# Fitting a helical minibinder to a sugar transporter subunit

A binder that covers polar groups must make up for the water it displaces, while also fitting any hydrophobic side chains nearby. This site on the bacterial PTS sugar transporter subunit IIA poses both problems: a glycine-containing loop runs into a helix, with polar, hydrophobic and charged residues close together.

Target sequence: MIEGIGIVLVTHEGLGGALVDTCVAITGTLENLTHVAVMASDGVGEVRENIDRAINSVKGDRGAILLVDMFGGTPSNISLSFLAEGKVEVVTGVNLPMLLKVAAFDSTTSLDEAARMLRDYGRQHIKVAAEYLSGK

The starting binder has 76 residues and meets the site with two helices and a loop.

Starting sequence: QTEAEAEREEARLLRQYARETRPLWMEGLEKNLASRKFKSEEAKEEFKRRWMRLYREQLAGSLPEKRRYLRRARAQ

A model of the two together, with the target as the first chain:
Amino acid sequence: MIEGIGIVLVTHEGLGGALVDTCVAITGTLENLTHVAVMASDGVGEVRENIDRAINSVKGDRGAILLVDMFGGTPSNISLSFLAEGKVEVVTGVNLPMLLKVAAFDSTTSLDEAARMLRDYGRQHIKVAAEYLSGK
Amino acid sequence: QTEAEAEREEARLLRQYARETRPLWMEGLEKNLASRKFKSEEAKEEFKRRWMRLYREQLAGSLPEKRRYLRRARAQ
């Protein structure tokens, strides 16, 4: 687990909750991890307040990473307004491998290093099977 | 006719979406400008340009998602 870095999934509807539940089922409870569901009926201000509250709830002394479901969607749009160097970073395209990777970080990993590692690990675990088999 | 009407409605929805989201982005920009150290005025202006470019890229993303969000938020 990354000590001092909070993780907040910000996703459409219950997607983030399902990812968190699945991660916990595989690895056990992860501290400093929470999620925010963005419902279609939520106002922009309400979503902003929910994200702010979630960031504060994970008590990341070394900052927080917002893992959002898709670039260009409303969760991403609102989350990106929170960008703050050394304090809040955003990674889009969250998947289960990214959450499983969170447990592997040590206490010396900086916020921006953690964010890049999550991105790279998530991308590494996306394959087109036929392409893989052909050596491409 | 109907393509032109669809394009005008799309532009209207995107303007409405931007009206609701842009204030948050401008607040975030101001906070970052206040907290960051820039090597030069040019570096600061480049940061501002990149910040706004990122916002425009978010606006250009998934129109179906934005349409769904706005319609349900405004269907009352």

All structures here, and the effect of every replacement, come from a model's predictions and have not been measured. Each candidate is made from and compared with the incumbent, the best design so far.

## 1. Positions 24, 65 and 72

The first candidate combines L to F at position 24, E to L at position 65 and R to E at position 72, and it ranks lower. In the incumbent, L24 rests against target V44 and R48, E65 hydrogen-bonds to target H12 and T74, and R72 touches target A40. Leucine cannot supply glutamate's side-chain bonds, but the model finds no reliable placement, and the three effects cannot be separated.

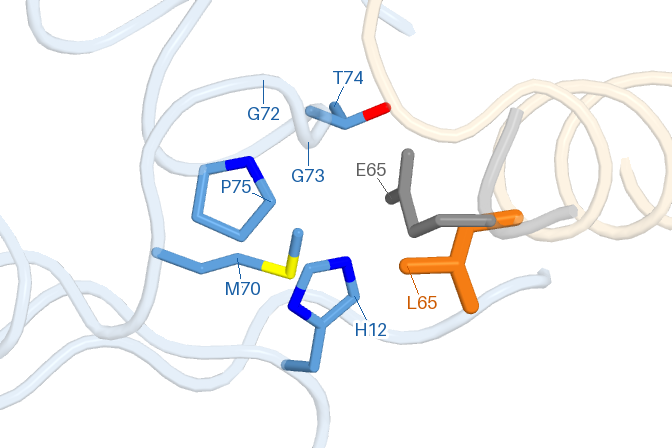
E to L at position 65 near target H12 and T74, with the old side chain gray, the new one orange and target residues blue. These views use one predicted model apiece and draw its polar contacts as dashes; some don't hold up in repeat predictions, and the text doesn't count them.

## 2. Positions 59, 65 and 72

With L to H at position 59, E to S at position 65 and R to K at position 72, the predicted effect is negative. H59 gains a hydrogen bond to target N77, and K72 still meets target A40. S65 keeps bonds to target H12 and the T74 backbone, but loses the T74 side-chain bond and packing on G73 and T74. Serine may be too short, though it is not tested alone.

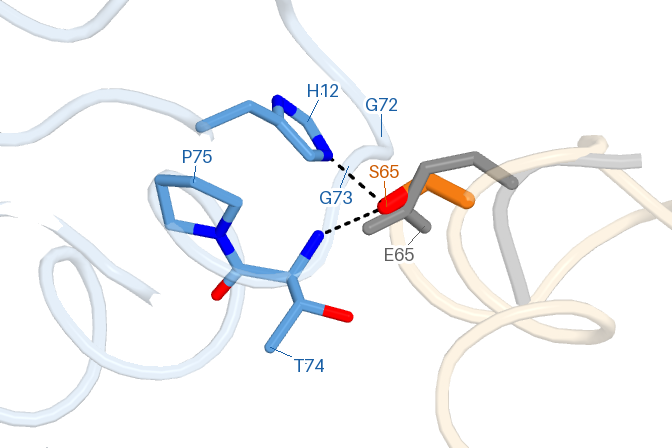
E to S at position 65, beside target H12, G73 and T74.

## 3. Position 58

Q to I at position 58 makes the design far less likely to bind, by the model. The glutamine lies against target F71, N77 and L80 and hydrogen-bonds to target S76 and the backbones of G72 and N77. Isoleucine has no polar side-chain atoms, which may be why no dependable complex emerges.

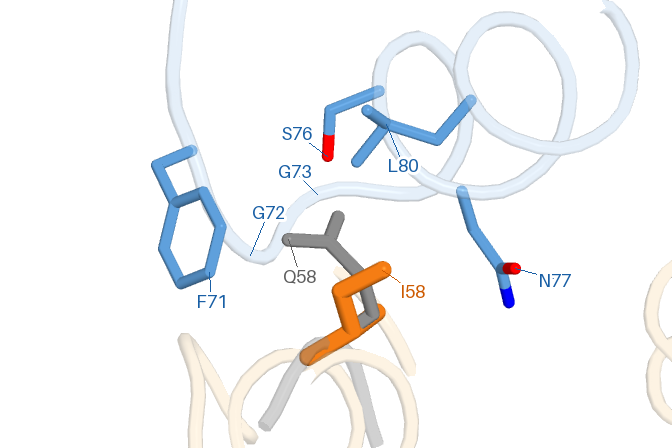
Q to I at position 58, among target F71, G72, S76, N77 and L80.

## 4. Position 62

S to R at position 62 ranks higher and gives a new incumbent. Serine only grazes target M70 and G72, whereas arginine packs against both and bonds to the target F71 backbone. That reach plausibly helps, even though binder Y69 gives up its bonds to the backbones of target D42 and V44.

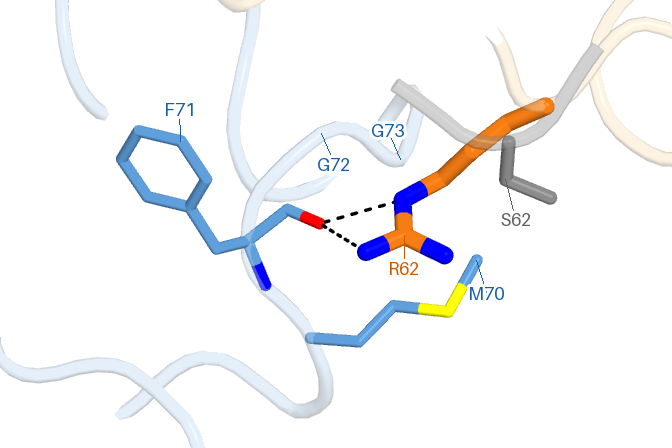
S to R at position 62, with target M70, F71 and G72.

## 5. Positions 21, 28 and 64

For T to I at position 21, G to R at position 28 and P to A at position 64, the predicted effect is positive, and all three carry forward. Binder position 21 shifts its contact from target V44 to I78. Where glycine hardly reaches target S81, R28 bonds to that residue's backbone and covers target S81 and F82, despite the like charge of target R48 nearby. Position 64 has no lasting contact either way, but alanine generally suits helices better than proline. Any of the three could contribute.

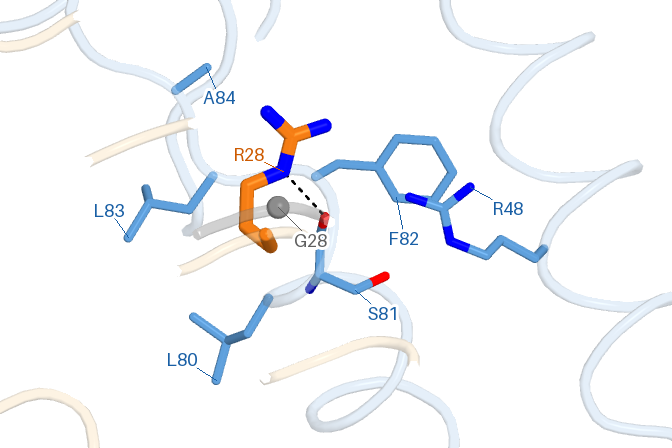
G to R at position 28, near target R48, S81 and F82.

## 6. Positions 20, 58 and 62

A candidate with E to V at position 20, Q to G at position 58 and R to V at position 62 ranks far lower. V20 retains contact with target V44, while V62 trades arginine's current bond to target T74 for a backbone bond to target G72. G58 loses the side-chain bonds to target S76 and N77 and all its packing, a likely cost given candidate 3.

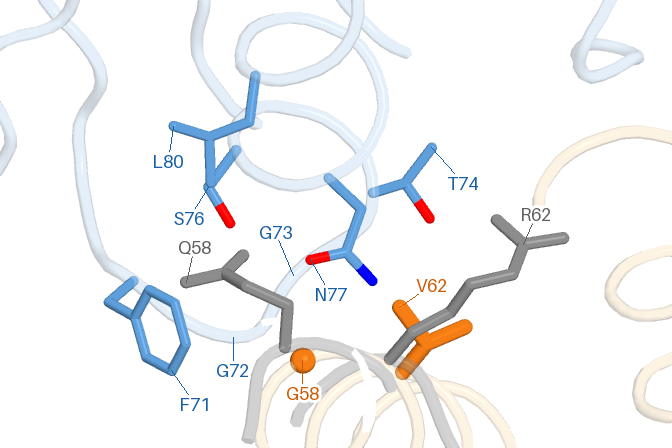
Q to G at position 58 and R to V at position 62, with target G72, T74, S76 and N77.

## 7. Position 74

After R to F at position 74, the model judges binding less likely. Neither binder side chain makes sustained contact with the target, so the contacts do not explain the result.

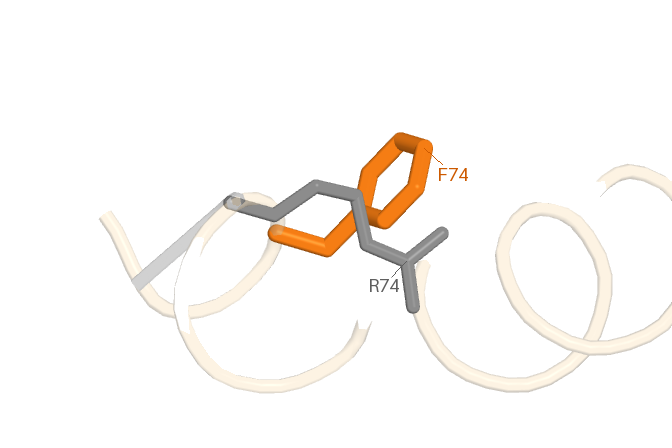
R to F at position 74, with the old binder overlaid on the new pose and no target residue close enough to draw.

## 8. Position 69

Y to H at position 69 has a strongly negative predicted effect. In this incumbent, the tyrosine hydrogen-bonds to target E13 and leans on target A40. The shorter histidine may be unable to span both, though its placement is too uncertain to tell.

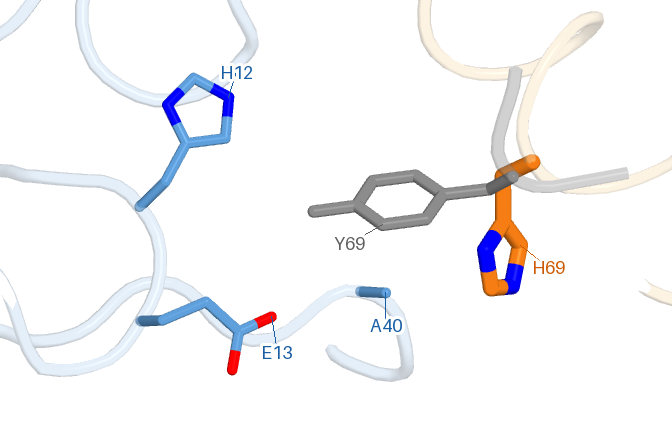
Y to H at position 69, beside target H12, E13 and A40.

## 9. Position 62

With R to G at position 62, the design is more likely to bind, by the model, and becomes the incumbent. Arginine's bond to target T74 gives way to a backbone-to-backbone hydrogen bond with target G72. Binder Y17 now bonds to target T74 and binder I21 reaches target V44, although binder Q58 loses its side-chain bonds to target N77. Glycine may let the helix settle closer to the target loop.

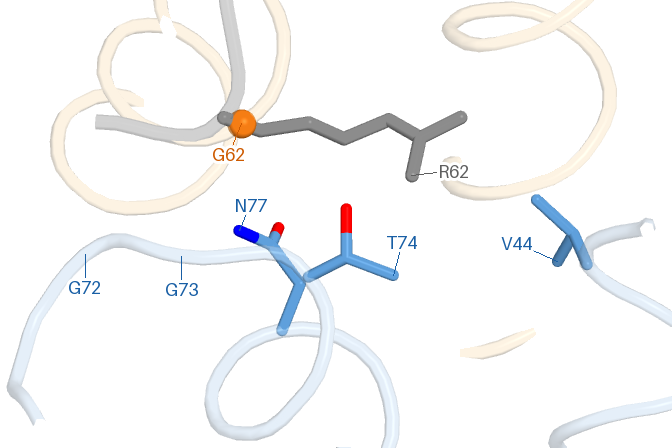
R to G at position 62, with target G72, G73 and T74.

## 10. Position 62

G to E at position 62 ranks far lower. The model no longer places the binder with confidence, so the fate of the bond to target G72 is unknown. Size alone seems an inadequate explanation, since arginine outranks serine here. A negative charge may sit poorly beside the target loop's carbonyl oxygens.

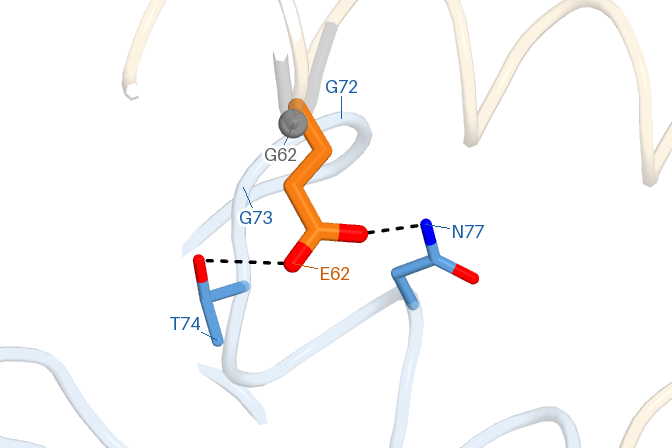
G to E at position 62, near target G72, G73 and T74.

## 11. Positions 28, 54 and 59

Together, R to Q at position 28, L to A at position 54 and L to R at position 59 make binding much less likely in the model. Q28 still covers target S81 and F82. A54 loses leucine's hold on target F71 and L80, and R59 lacks the backbone bond to target N77. Either loss could matter.

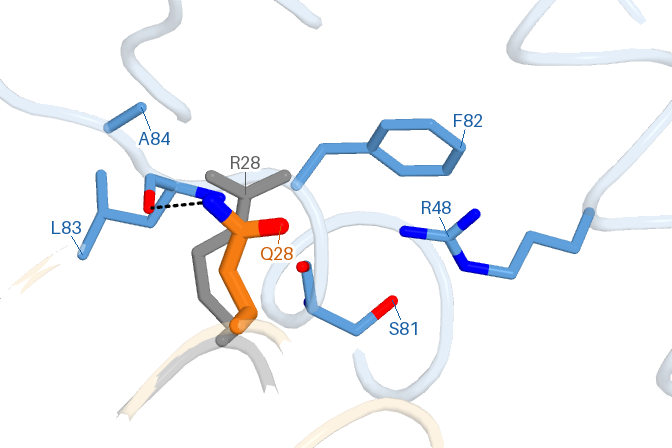
R to Q at position 28, alongside target S81, F82 and L83.

## 12. Positions 28, 59 and 65

The predicted effect of R to M at position 28, L to R at position 59 and E to R at position 65 is strongly negative. M28 touches target S81 and L83 without arginine's hydrogen bond, and R59 loses target N77. R65 leaves target H12 and T74 for M70 and G72. The loss of several polar links may account for the drop.

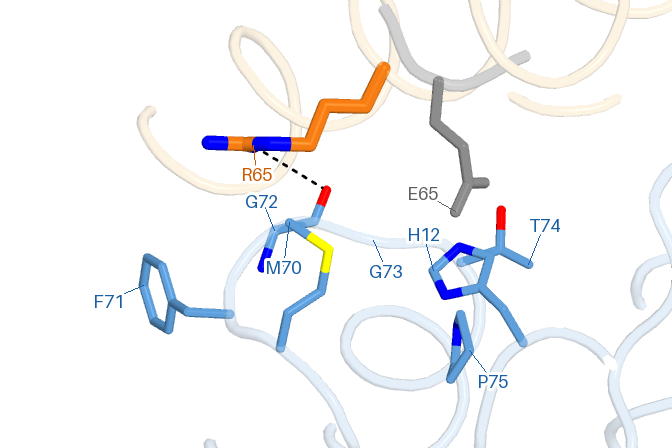
E to R at position 65, with target H12, M70, G72 and T74.

## 13. Position 65

On its own, E to V at position 65 ranks lower. Valine merely brushes target H12 and M70, whereas glutamate bonds to target H12 and to both the side chain and backbone of T74. This isolated replacement suggests that the spot favors a hydrogen-bond acceptor with enough reach.

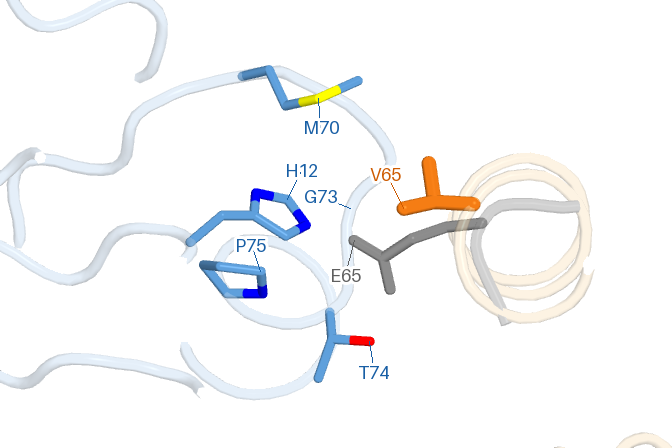
E to V at position 65, near target H12, M70 and T74.

## 14. Position 17

Y to L at position 17 leaves the design far less likely to bind, by the model. Tyrosine packs against target V44 and T74 and hydrogen-bonds to the latter, while leucine scarcely reaches target V44. Hydrophobicity alone apparently cannot substitute for a ring tipped with a hydroxyl.

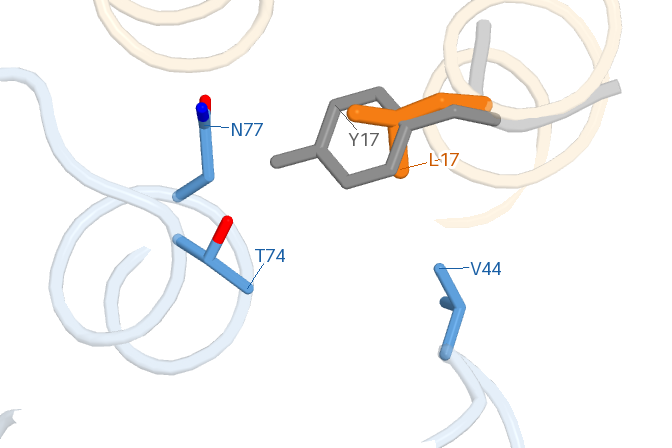
Y to L at position 17, beside target V44, T74 and N77.

## 15. Positions 36, 59 and 65

Combining R to E at position 36, L to Y at position 59 and E to R at position 65 gives a much lower rank. E36 turns a salt bridge with target E85 into a meeting of like charges. Y59 loses the backbone bond to target N77, and R65 abandons target H12 and T74 for M70 and F71. Each is a plausible cost.

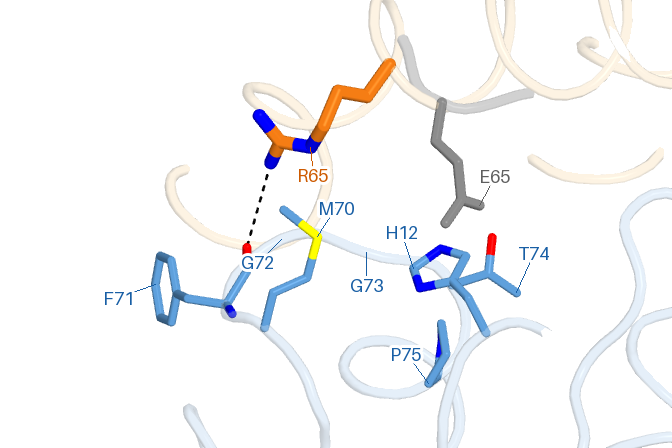
E to R at position 65, among target H12, M70, F71 and T74.

## 16. Position 3

E to K at position 3 leaves the ranking about level, and the incumbent stays. Neither residue steadily engages the target, which probably explains why reversing the charge matters little.

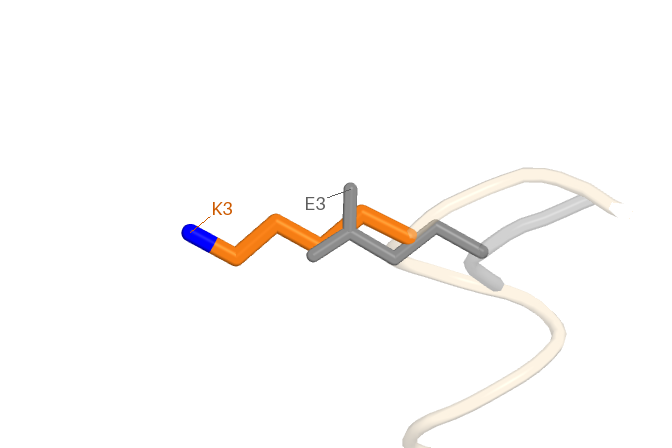
E to K at position 3, with no target residue near enough to draw.

## 17. Positions 25, 32 and 69

W to Q at position 25, N to I at position 32 and Y to N at position 69 have a large negative predicted effect. Q25 preserves a bond to the target N77 backbone but lacks tryptophan's packing against target N77 and L80. I32 loses the bond to the target L83 backbone, and N69 keeps target A40 but loses E13. Candidate 8 makes position 69 a suspect without clearing the others.

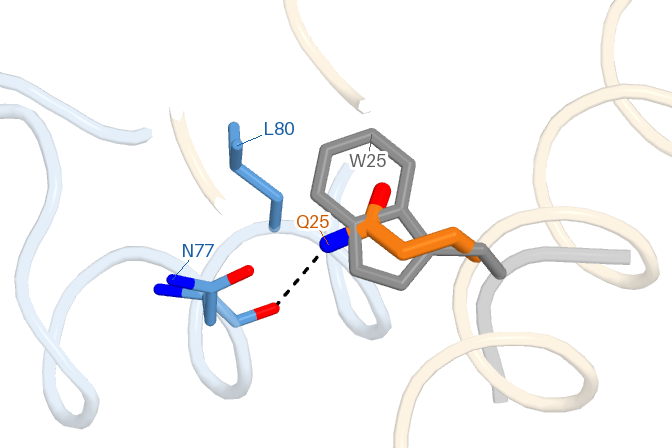
W to Q at position 25, with target N77 and L80.

## 18. Position 36

For R to Y at position 36, the predicted effect is roughly neutral, and arginine is retained. Tyrosine replaces the salt bridge to target E85 with packing and a bond to that residue's backbone, apparently an even trade.

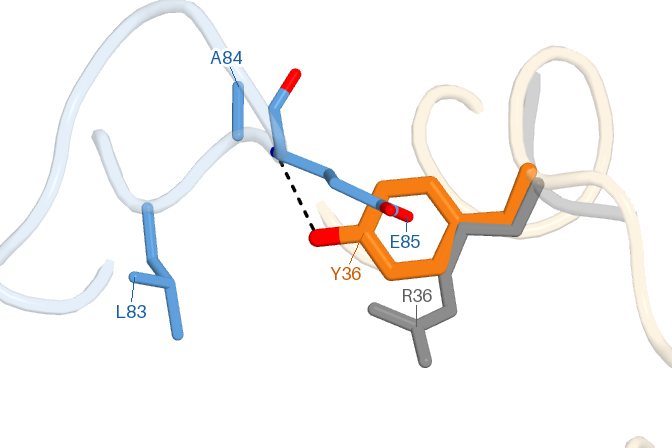
R to Y at position 36, beside target L83, A84 and E85.

## 19. Position 59

L to A at position 59 ranks lower. The bond from this position's backbone to target N77 disappears, although binder I21 and W25 gain contacts with that asparagine. Alanine has the same backbone groups, so leucine may act indirectly by positioning the helix.

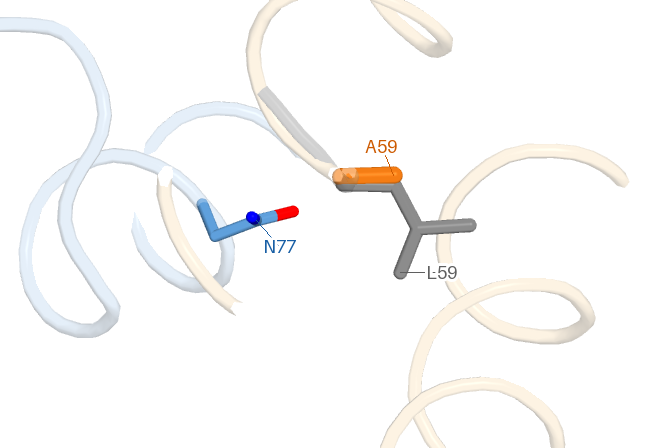
L to A at position 59, next to target N77.

## What the predictions favor

Candidate 9 is the best design and ranks far higher than the start, with a confidently predicted interface. It carries T to I at position 21, G to R at position 28, S to G at position 62 and P to A at position 64.

Final sequence: QTEAEAEREEARLLRQYAREIRPLWMERLEKNLASRKFKSEEAKEEFKRRWMRLYREQLAGGLAEKRRYLRRARAQ

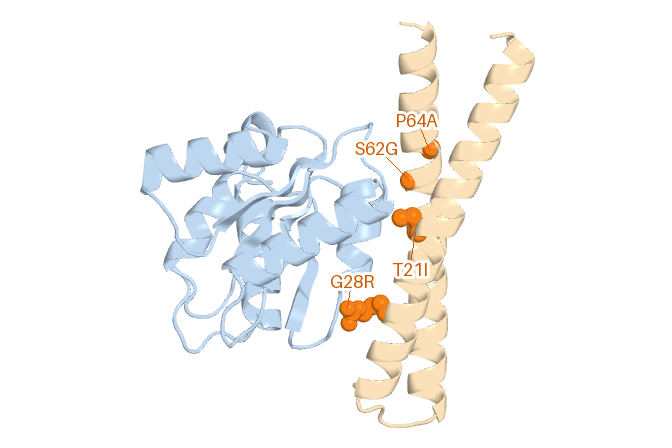
The final complex, with the target pale blue, the binder pale orange and side chains that differ from the start as orange spheres.

Single replacements give the clearest lessons. The predictions favor side chains that both pack and hydrogen-bond: Y17 at target V44 and T74, Q58 at target F71, G72 and S76, E65 at target H12 and T74, and Y69 at target E13 and A40. They also prefer leucine at position 59 and glycine at position 62, where the binder backbone meets target G72.

Support for the surrounding positions comes from grouped replacements and is less certain. It points to hydrophobic I21, W25 and L54 over target V44, I78, L80 and F71, with R28 and N32 bonding to the target backbone at S81 and L83. Binder position 36 accepts arginine or tyrosine, and position 3 tolerates either charge.

The model disfavors swapping the polar groups at binder positions 58 and 65 for branched hydrophobic ones, shortening either interface tyrosine, and placing glutamate at position 62. It also disfavors phenylalanine at binder position 74, for reasons the contacts do not reveal.